Side-chain changes in an antibody Fv directed at 2,4-dihydroxyhept-2-ene-1,7-dioic acid aldolase

The binder covers a surface of helices and adjoining loops on 2,4-dihydroxyhept-2-ene-1,7-dioic acid aldolase from Alphaproteobacteria, where aromatic side chains lie among charged ones. The binder is an antibody Fv of 230 residues. All structures and binding outcomes here are computational predictions, not measurements.

Target sequence: MQEATTHFATDDGQKYLTQLCKHFAHKIDVEQTGDRAELRFSCGTGYLQATPDGLSIRARSPGEADLDDTKSVIESHLLRFAFREEPGSLHWQAAG

Starting design: VH: EVQLVQSGAEVKKPGESLKISCKGSGYSFTDHWIGWVRQMPGKGLEWMGIINPANSDTRYSPSFQGQVTISADKSITTAYLQWSSLKASDTAMYYCARATHPYVFAYWGQGTLVTVSS VL: DIVMTQTPLSSPVTLGQPASISCRSSQSVEGEYDDVYLSWLQQRPGQPPRLLIYDASNRASGVPDRFSGSGAGTDFTLKISRVEAEDVGVYYCMQELQFPYTFGGGTKVEIK

Co-folded model of the target and the binder:
Amino acid sequence: MQEATTHFATDDGQKYLTQLCKHFAHKIDVEQTGDRAELRFSCGTGYLQATPDGLSIRARSPGEADLDDTKSVIESHLLRFAFREEPGSLHWQAAG
Amino acid sequence: EVQLVQSGAEVKKPGESLKISCKGSGYSFTDHWIGWVRQMPGKGLEWMGIINPANSDTRYSPSFQGQVTISADKSITTAYLQWSSLKASDTAMYYCARATHPYVFAYWGQGTLVTVSS
Amino acid sequence: DIVMTQTPLSSPVTLGQPASISCRSSQSVEGEYDDVYLSWLQQRPGQPPRLLIYDASNRASGVPDRFSGSGAGTDFTLKISRVEAEDVGVYYCMQELQFPYTFGGGTKVEIK
């Protein structure tokens, strides 16, 4: 399994967590417990946690191509929901 | 605040070279794709190409492939559109635009009018 | 390439009356997860394009609520509930699903 992590700095971490869960709930297996969520895509799983200073994200997938797809789907949707904050690209770090 | 400031209007003759610029400010230049859009006199909008300034990954619309060069200099936060040999049919307004990730173009330059006449 | 077709080409409107602009794509502009890659731009006379609507229905910052977007798949609509003098200009739809990104041919809104 390969993993990558990132953090999106925002005052609205819980808001975006809920928006992501709501958006994907009809499309994939979504599990949300308070300030944490798992988004289970065909290419991999996103583990999200809202904190007071933002939204922390861990992507996990079987291989590099699937990991890139998992990172991409989470990032693109988060940044579109956060459009009014004018976000730049996320900085992902490989775990491990 | 985010700004895209383009170089001034150009009057050129066929066969001359030209390089016009789009300077971005108020944001992290390498975090966002920049694109170029042509508007011929009295006509609509058409994408020419886009560039990722972080790594210079450049994509051209098929009708502009080989006709222009798109580049960026991240040290001065500037994107460029360049012709090696202008034609009268290159007379148009040229806009740069910055994507808000992942491809929504919320910021536009003021335009650069290029006039090519003999 | 995805072809974007706008109707009408021209929309003369009495001040305060609604305007409706249609955009049809040659193939769906929806992504795998129901995200919609469609924007509406306004170009006032002598000005650069301005983003009005992204993701088919979301208003960009500073855009008045008289502008609304709707639609899915291949059929999209921009509505102006009460046209004001400052709304004169050309309106373009644009898809961002795949490069090359493509514009509709434009719809000129004018006051009659």
């Amino acid at each position: 399994m390969q993993e990558a992590t990132t953090h999106f700095a925002t005052d609205d971490g819980q808001k975006y967590l809920t928006q992501l869960c709501k958006h994907f709930a009809h499309k994939i297996d979504v599990e949300q417990t308070g300030d944490r969520a798992e988004l289970r895509f065909s290419c991999g799983t996103g583990y999200l946690q809202a904190t007071p200073d933002g939204l922390s994200i861990r992507a996990r997938s079987p291989g590099e191509a699937d990991l890139d797809d998992t990172k991409s789907v989470i990032e693109s949707h988060l940044l579109r929901f956060a459009f009014r904050e004018e976000p730049g690209s996320l900085h992902w770090q490989a775990a491990g | 605040e985010v700004q895209l400031v383009q170089s001034g209007a150009e009057v050129k003759k066929p066969g001359e070279s030209l390089k016009i610029s789009c300077k971005g400010s108020g944001y992290s230049f390498t975090d966002h794709w920049i694109g170029w859009v042509r508007q011929m006199p009295g006509k609509g909008l058409e994408w020419m190409g886009i560039i990722n300034p972080a790594n210079s990954d450049t994509r051209y619309s098929p009708s502009f492939q080989g006709q222009v060069t798109i580049s960026a200099d991240k040290s001065i936060t500037t994107a460029y559109l360049q012709w090696s040999s202008l034609k009268a049919s290159d007379t148009a307004m040229y806009y740069c635009a910055r994507a808000t990730h992942p491809y929504v173009f919320a910021y536009w330059g003021q335009g650069t009018l290029v006039t090519v006449s003999s | 390439d995805i072809v974007m077709t706008q109707t009408p080409l021209s929309s003369p409107v009495t001040l305060g009356q609604p305007a409706s602009i249609s955009c049809r794509s040659s193939q769906s502009v929806e992504g795998e997860y129901d995200d919609v890659y469609l924007s509406w731009l306004q170009q006032r006379p002598g000005q650069p394009p301005r983003l009005l609507i992204y993701d088919a229905s979301n208003r960009a910052s500073g855009v008045p609520d008289r502008f609304s977007g709707s639609g899915a798949g291949t059929d999209f609509t921009l509505k102006i509930s009460r046209v004001e003098a400052e709304d004169v200009g050309v309106y373009y739809c644009m898809q961002e699903l795949q490069f090359p990104y493509t514009f509709g041919g434009g719809t000129k809104v004018e006051i009659k």

Binder residues carry the prefix H: (heavy chain) or L: (light chain), and target residues have no prefix. Numbering is sequential along each chain and follows no antibody scheme. In the computed starting complex, CDR-L1 lies against His23, Phe24, Lys27 and His77, CDR-H3 covers the stretch from Glu75 to Glu86, and CDR-H1 meets the loop at Gly88 and Ser89. Each variant is compared with its parent, the best design so far.

(1) The variant L:p.Asp35His ranks lower than the parent. In CDR-L1, L:Asp35 rests against the helical residue His77 and hydrogen-bonds to it. Histidine replaces a small anion with a larger, mostly neutral ring that may suit this partner less well, although the variant cannot be placed reliably on the target.

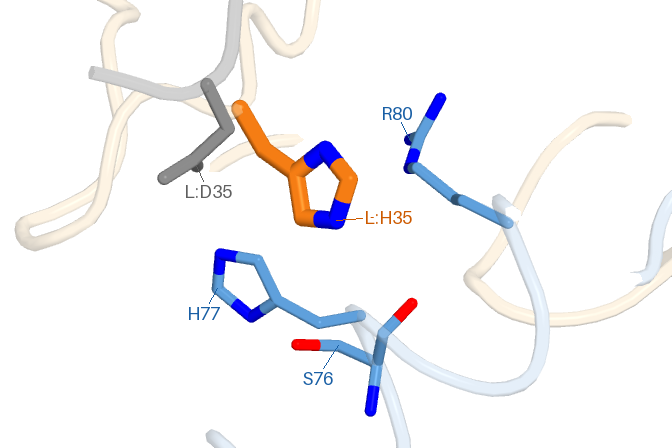
L:p.Asp35His is shown with the old side chain in gray, the new one in orange, and target residues Ser76, His77 and Arg80 in blue. In every panel, a dashed line is a polar contact in that particular model; the text follows the consensus of the predictions, so the two can differ.

(2) With L:p.Asp35Thr, computed binding goes down. The modelled complex is too uncertain to assign new contacts, but a neutral hydroxyl on a branched side chain is plausibly a poor substitute for the carboxylate facing His77.

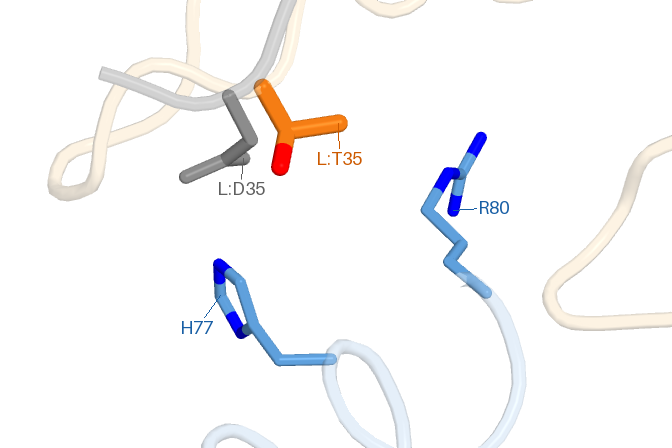
L:p.Asp35Thr is shown beside target His77 and Arg80.

(3) The change H:p.Ala106Leu is favored by the calculation. This CDR-H3 alanine only grazes Phe83, whereas leucine reaches Glu86. Nearby, H:Thr100 gains contact with Glu86, and H:His101 with Arg80 and Phe83. The larger side chain probably fills space where the target helix gives way to a loop. The variant becomes the parent.

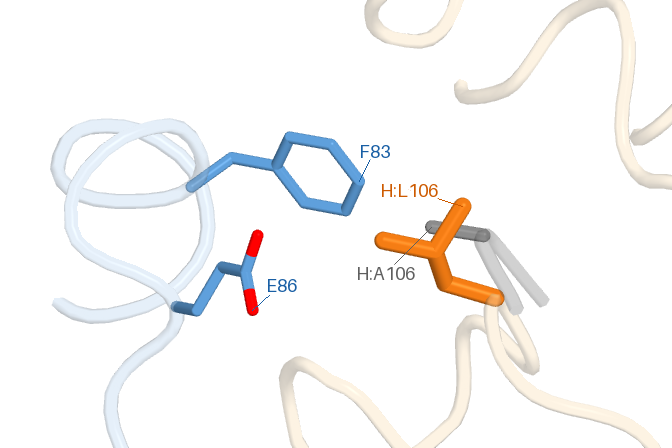
H:p.Ala106Leu is shown with target Phe83 and Glu86.

(4) L:p.Asp35Ser ranks far lower. In this parent, L:Asp35 forms a salt bridge with Arg80 as well as its hydrogen bond to His77. Serine is shorter and uncharged, so loss of that pairing is a likely cause, though no dependable structure of the variant is available to confirm it.

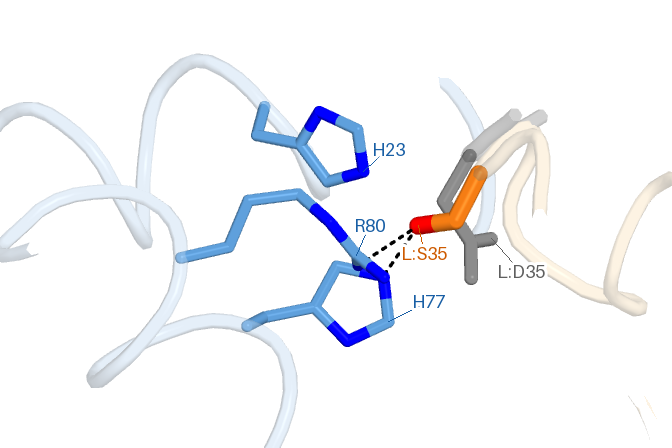
L:p.Asp35Ser appears with target His23, His77 and Arg80.

(5) Computed binding goes up with H:p.Ala54Arg. The CDR-H2 alanine has no lasting contact with the target. Arginine hydrogen-bonds to the backbone of Ser89 and Leu90, and both bonds to and lies against His91. Its length and its hydrogen-bond donors appear well suited to an exposed loop. Elsewhere, the L:Val36 backbone gains a bond to Arg80, while H:His101 loses contact with Arg80 and Phe83, and H:Pro102 with Leu79. The change is carried forward.

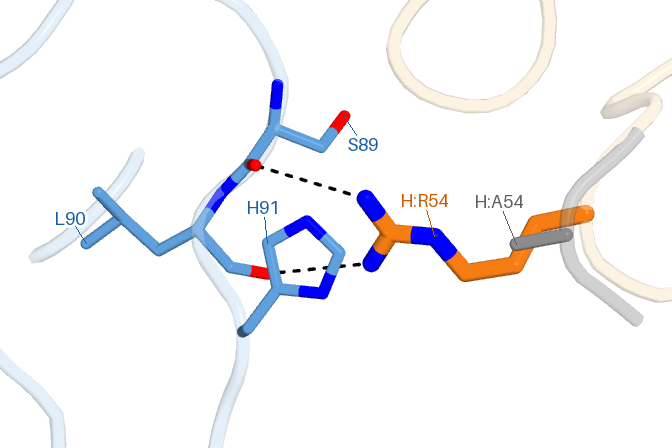
H:p.Ala54Arg is shown beside target Ser89, Leu90 and His91.

(6) Applied to the new parent, L:p.Asp35Ser is strongly disfavored by the calculation. The aspartate here lies against both His77 and Arg80, keeping its hydrogen bond and salt bridge, and the serine variant again has no reliable placement. The added heavy-chain contacts evidently do not compensate.

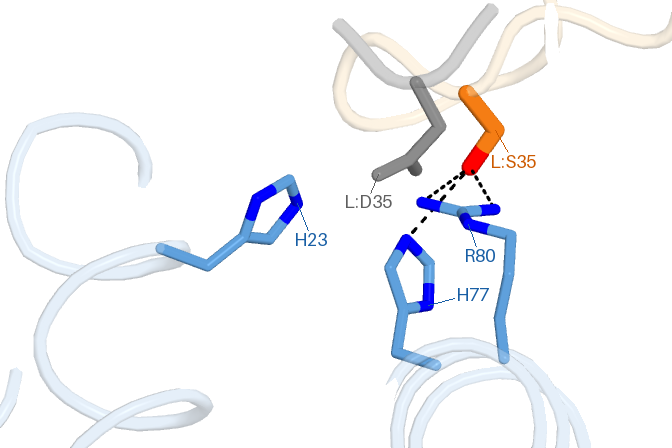
L:p.Asp35Ser is drawn among target His23, His77 and Arg80.

(7) H:p.Asp31Asn sends computed binding sharply down. In CDR-H1, H:Asp31 sits against Gly88, bonds through its backbone to Ser89, and hydrogen-bonds to His91. Asparagine has nearly the same shape, which suggests that the charge matters, but the variant's own contacts remain uncertain.

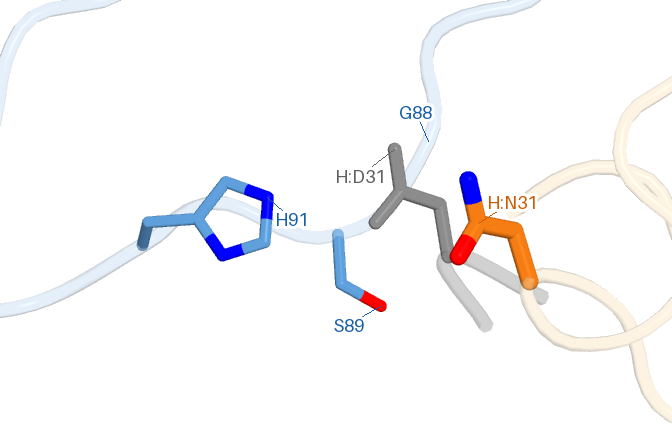
H:p.Asp31Asn is shown with target Gly88, Ser89 and His91.

(8) The calculation disfavors L:p.Tyr37Met. The CDR-L1 tyrosine only brushes Arg80, methionine makes no persistent contact, and the neighboring L:Val36 loses its backbone bond to Arg80. The ring may help to position the loop in a way that a flexible side chain does not.

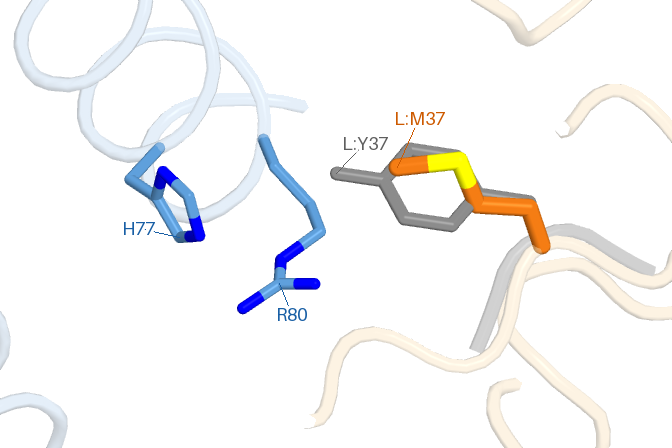
L:p.Tyr37Met appears near target His77 and Arg80.

(9) The variant L:p.Asp35Gln ranks lower. Glutamine still touches Arg80, but the salt bridge and the contacts with His77 are gone. So are the bond from L:Val36 to Arg80 and those from H:Arg54 to the Ser89 and Leu90 backbone. A neutral amide seems unable to stand in for the carboxylate.

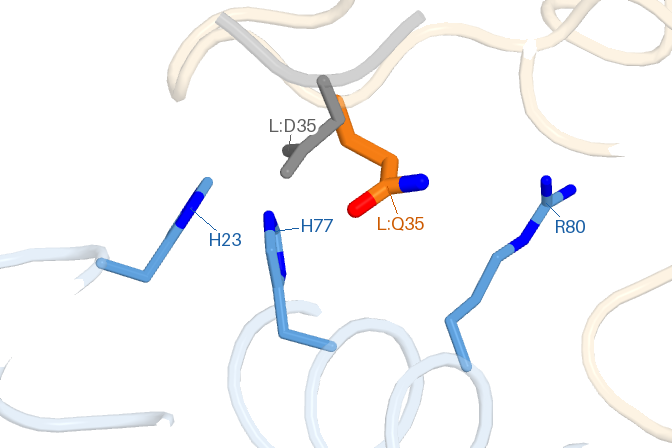
L:p.Asp35Gln is shown with target His23, His77 and Arg80.

(10) H:p.Asp31Thr ranks far below the parent. Its position on the target is unresolved, so the fate of the contacts with Gly88, Ser89 and His91 is unknown. Threonine, like asparagine, removes the negative charge, consistent with a preference for a carboxylate near His91.

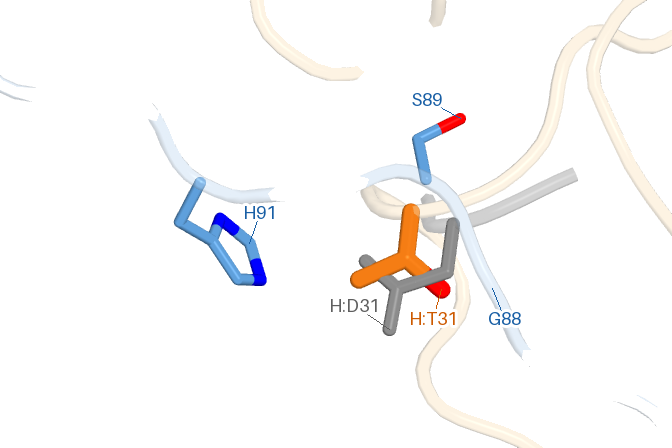
H:p.Asp31Thr is drawn beside target Gly88, Ser89 and His91.

(11) Computed binding goes down steeply with H:p.His101Leu. The CDR-H3 histidine contacts Leu79 and Ser89, while leucine lies against Leu79, Arg80 and Phe83, all on the helix. H:Arg54 loses its bonds to the Ser89 and Leu90 backbone, and L:Tyr33 loses contact with His77. Added nonpolar contact at the center may come at the expense of the fit on either side.

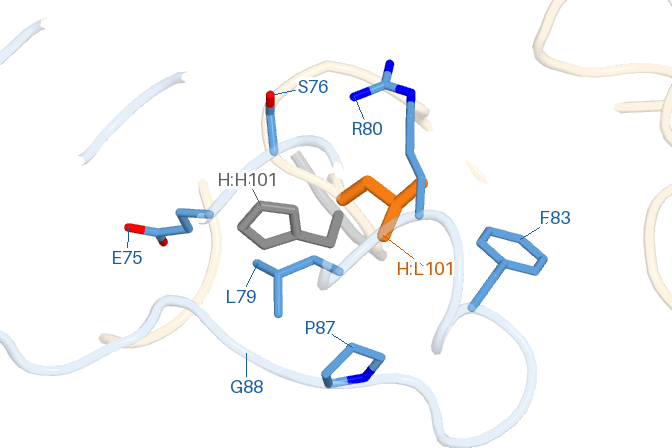
H:p.His101Leu is shown with target residues including Ser76, Leu79, Arg80 and Phe83.

(12) L:p.Ser61Phe is disfavored by the calculation. Serine and phenylalanine alike make only marginal contact with Arg84 from this CDR-L2 position. H:His101 regains contact with Arg80 as L:Val36 loses its bond to it, an exchange that does not clearly explain the result.

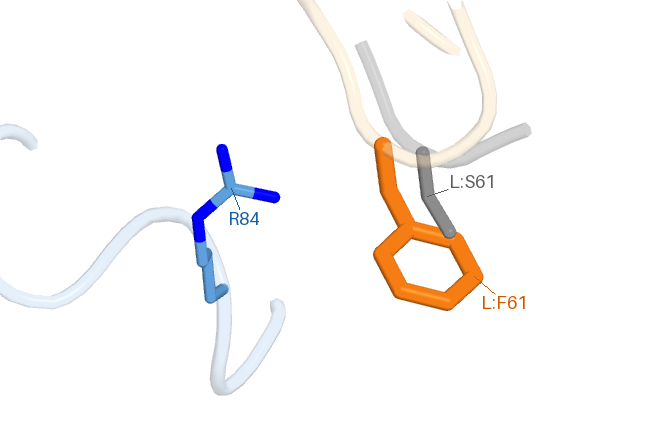
L:p.Ser61Phe appears beside target Arg84.

(13) With L:p.Tyr54Trp, the design ranks lower. This framework tyrosine rests on Phe83, and tryptophan extends the contact to Arg80. However, L:Asp35 no longer fits closely against Arg80, L:Val36 loses its bond to that residue, and H:Arg54 loses its bond to Ser89. The larger ring may crowd the polar contacts around Arg80.

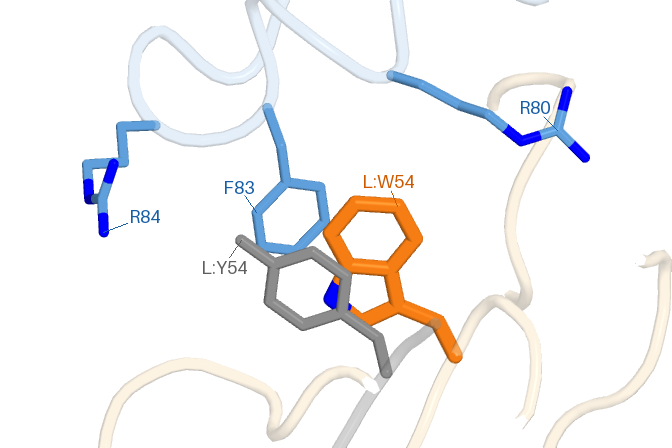
L:p.Tyr54Trp is shown with target Arg80, Phe83 and Arg84.

(14) The variant H:p.Thr100Gln ranks higher. Glutamine keeps the contacts that this CDR-H3 threonine makes with Phe83 and Glu86, and adds a hydrogen bond to the Pro87 backbone. The reach of the longer polar side chain may outweigh the loss of the bond between L:Val36 and Arg80. This variant is the new parent.

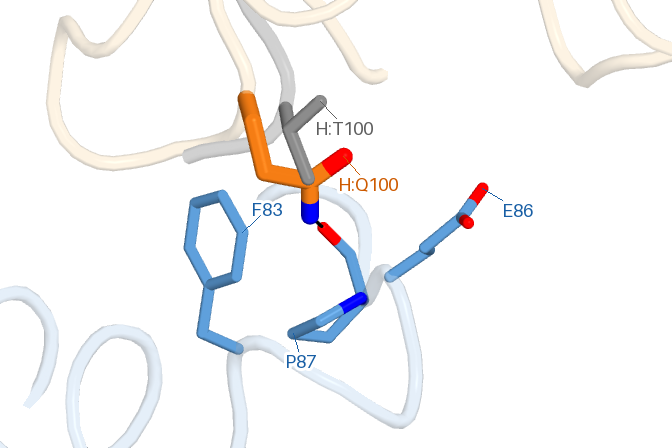
H:p.Thr100Gln is drawn with target Phe83, Glu86 and Pro87.

(15) H:p.Arg54Glu brings computed binding down. Arginine bonds to His91 and the Leu90 backbone in the parent, whereas glutamate finds no stable partner, probably because it cannot donate hydrogen bonds to backbone carbonyls. The salt bridge between L:Asp34 and Lys27 also disappears.

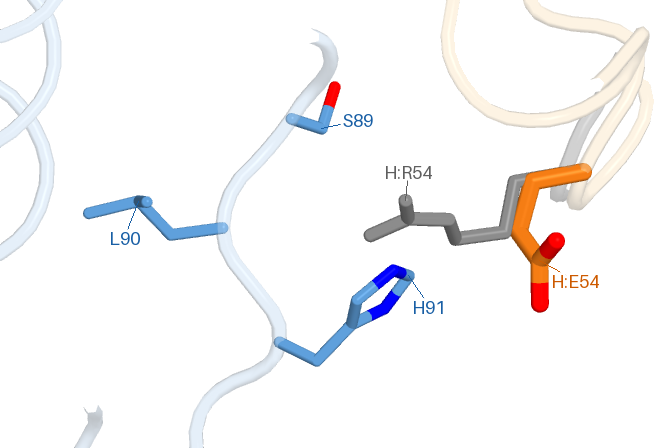
H:p.Arg54Glu is shown beside target Ser89, Leu90 and His91.

(16) The change L:p.Tyr101Leu is favored by the calculation. Neither residue at this CDR-L3 position engages the target consistently. H:His101 gains contact with Ser76 and H:Gln100 loses its bond to Pro87, so the effect may be indirect, and the contacts leave it unexplained. The change is kept.

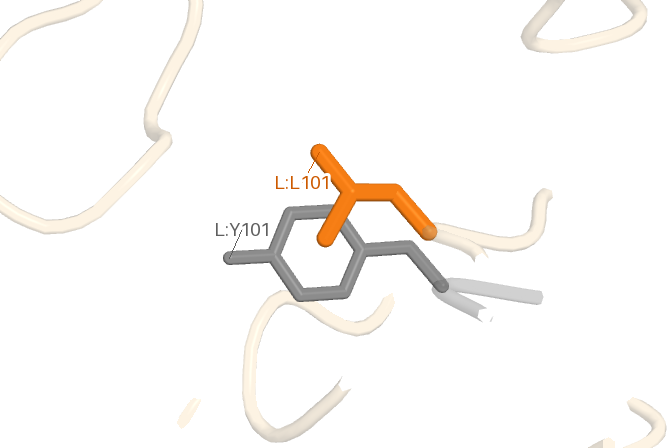
L:p.Tyr101Leu is shown with no target residue close enough to draw.

The best design combines H:p.Ala54Arg + H:p.Thr100Gln + H:p.Ala106Leu + L:p.Tyr101Leu. It ranks far higher than the starting design, and its interface is predicted with confidence.

Final design: VH: EVQLVQSGAEVKKPGESLKISCKGSGYSFTDHWIGWVRQMPGKGLEWMGIINPRNSDTRYSPSFQGQVTISADKSITTAYLQWSSLKASDTAMYYCARAQHPYVFLYWGQGTLVTVSS VL: DIVMTQTPLSSPVTLGQPASISCRSSQSVEGEYDDVYLSWLQQRPGQPPRLLIYDASNRASGVPDRFSGSGAGTDFTLKISRVEAEDVGVYYCMQELQFPLTFGGGTKVEIK

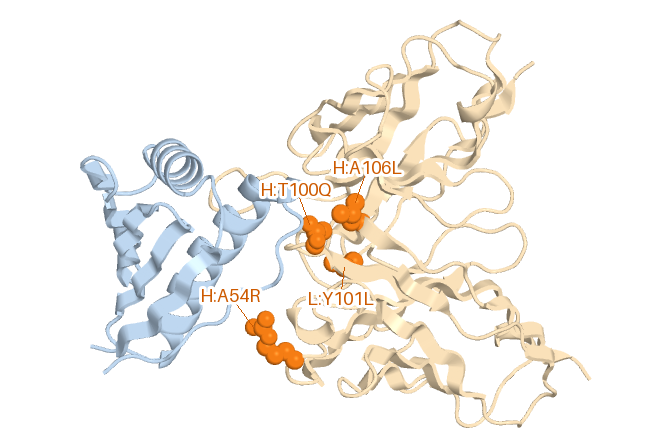
The whole final complex is shown with the target in pale blue, the binder in pale orange, and the side chains that differ from the start as orange spheres.

The predictions favor a binder that holds both the target's helices and the adjoining loop through charged and polar side chains. The clearest preferences are for aspartate at L:35, facing His77 and Arg80, and at H:31, facing Gly88, Ser89 and His91. The loop also suits a long hydrogen-bond donor, arginine, at H:54. Around Phe83 and Glu86, the calculation prefers leucine at H:106 and glutamine at H:100, which in the final model bonds to the Phe83 backbone. Away from the contact surface, it prefers leucine to tyrosine at L:101.

Other modelled contacts are untested by any variant. L:Tyr33 sits among Phe24, Phe41 and Val73, L:Asp34 and L:Asp55 pair with Lys27 and Arg80 respectively, and H:Tyr107 bonds to Glu86.

The predictions argue against removing the carboxylate at L:35 or H:31, reversing the charge at H:54, or replacing H:His101 with leucine or L:Tyr37 with methionine. They also disfavor added aromatic bulk at L:54 and L:61. On this surface, extra contact appears to help when it leaves the main polar contacts at His77, Arg80 and the Ser89 to His91 loop in place.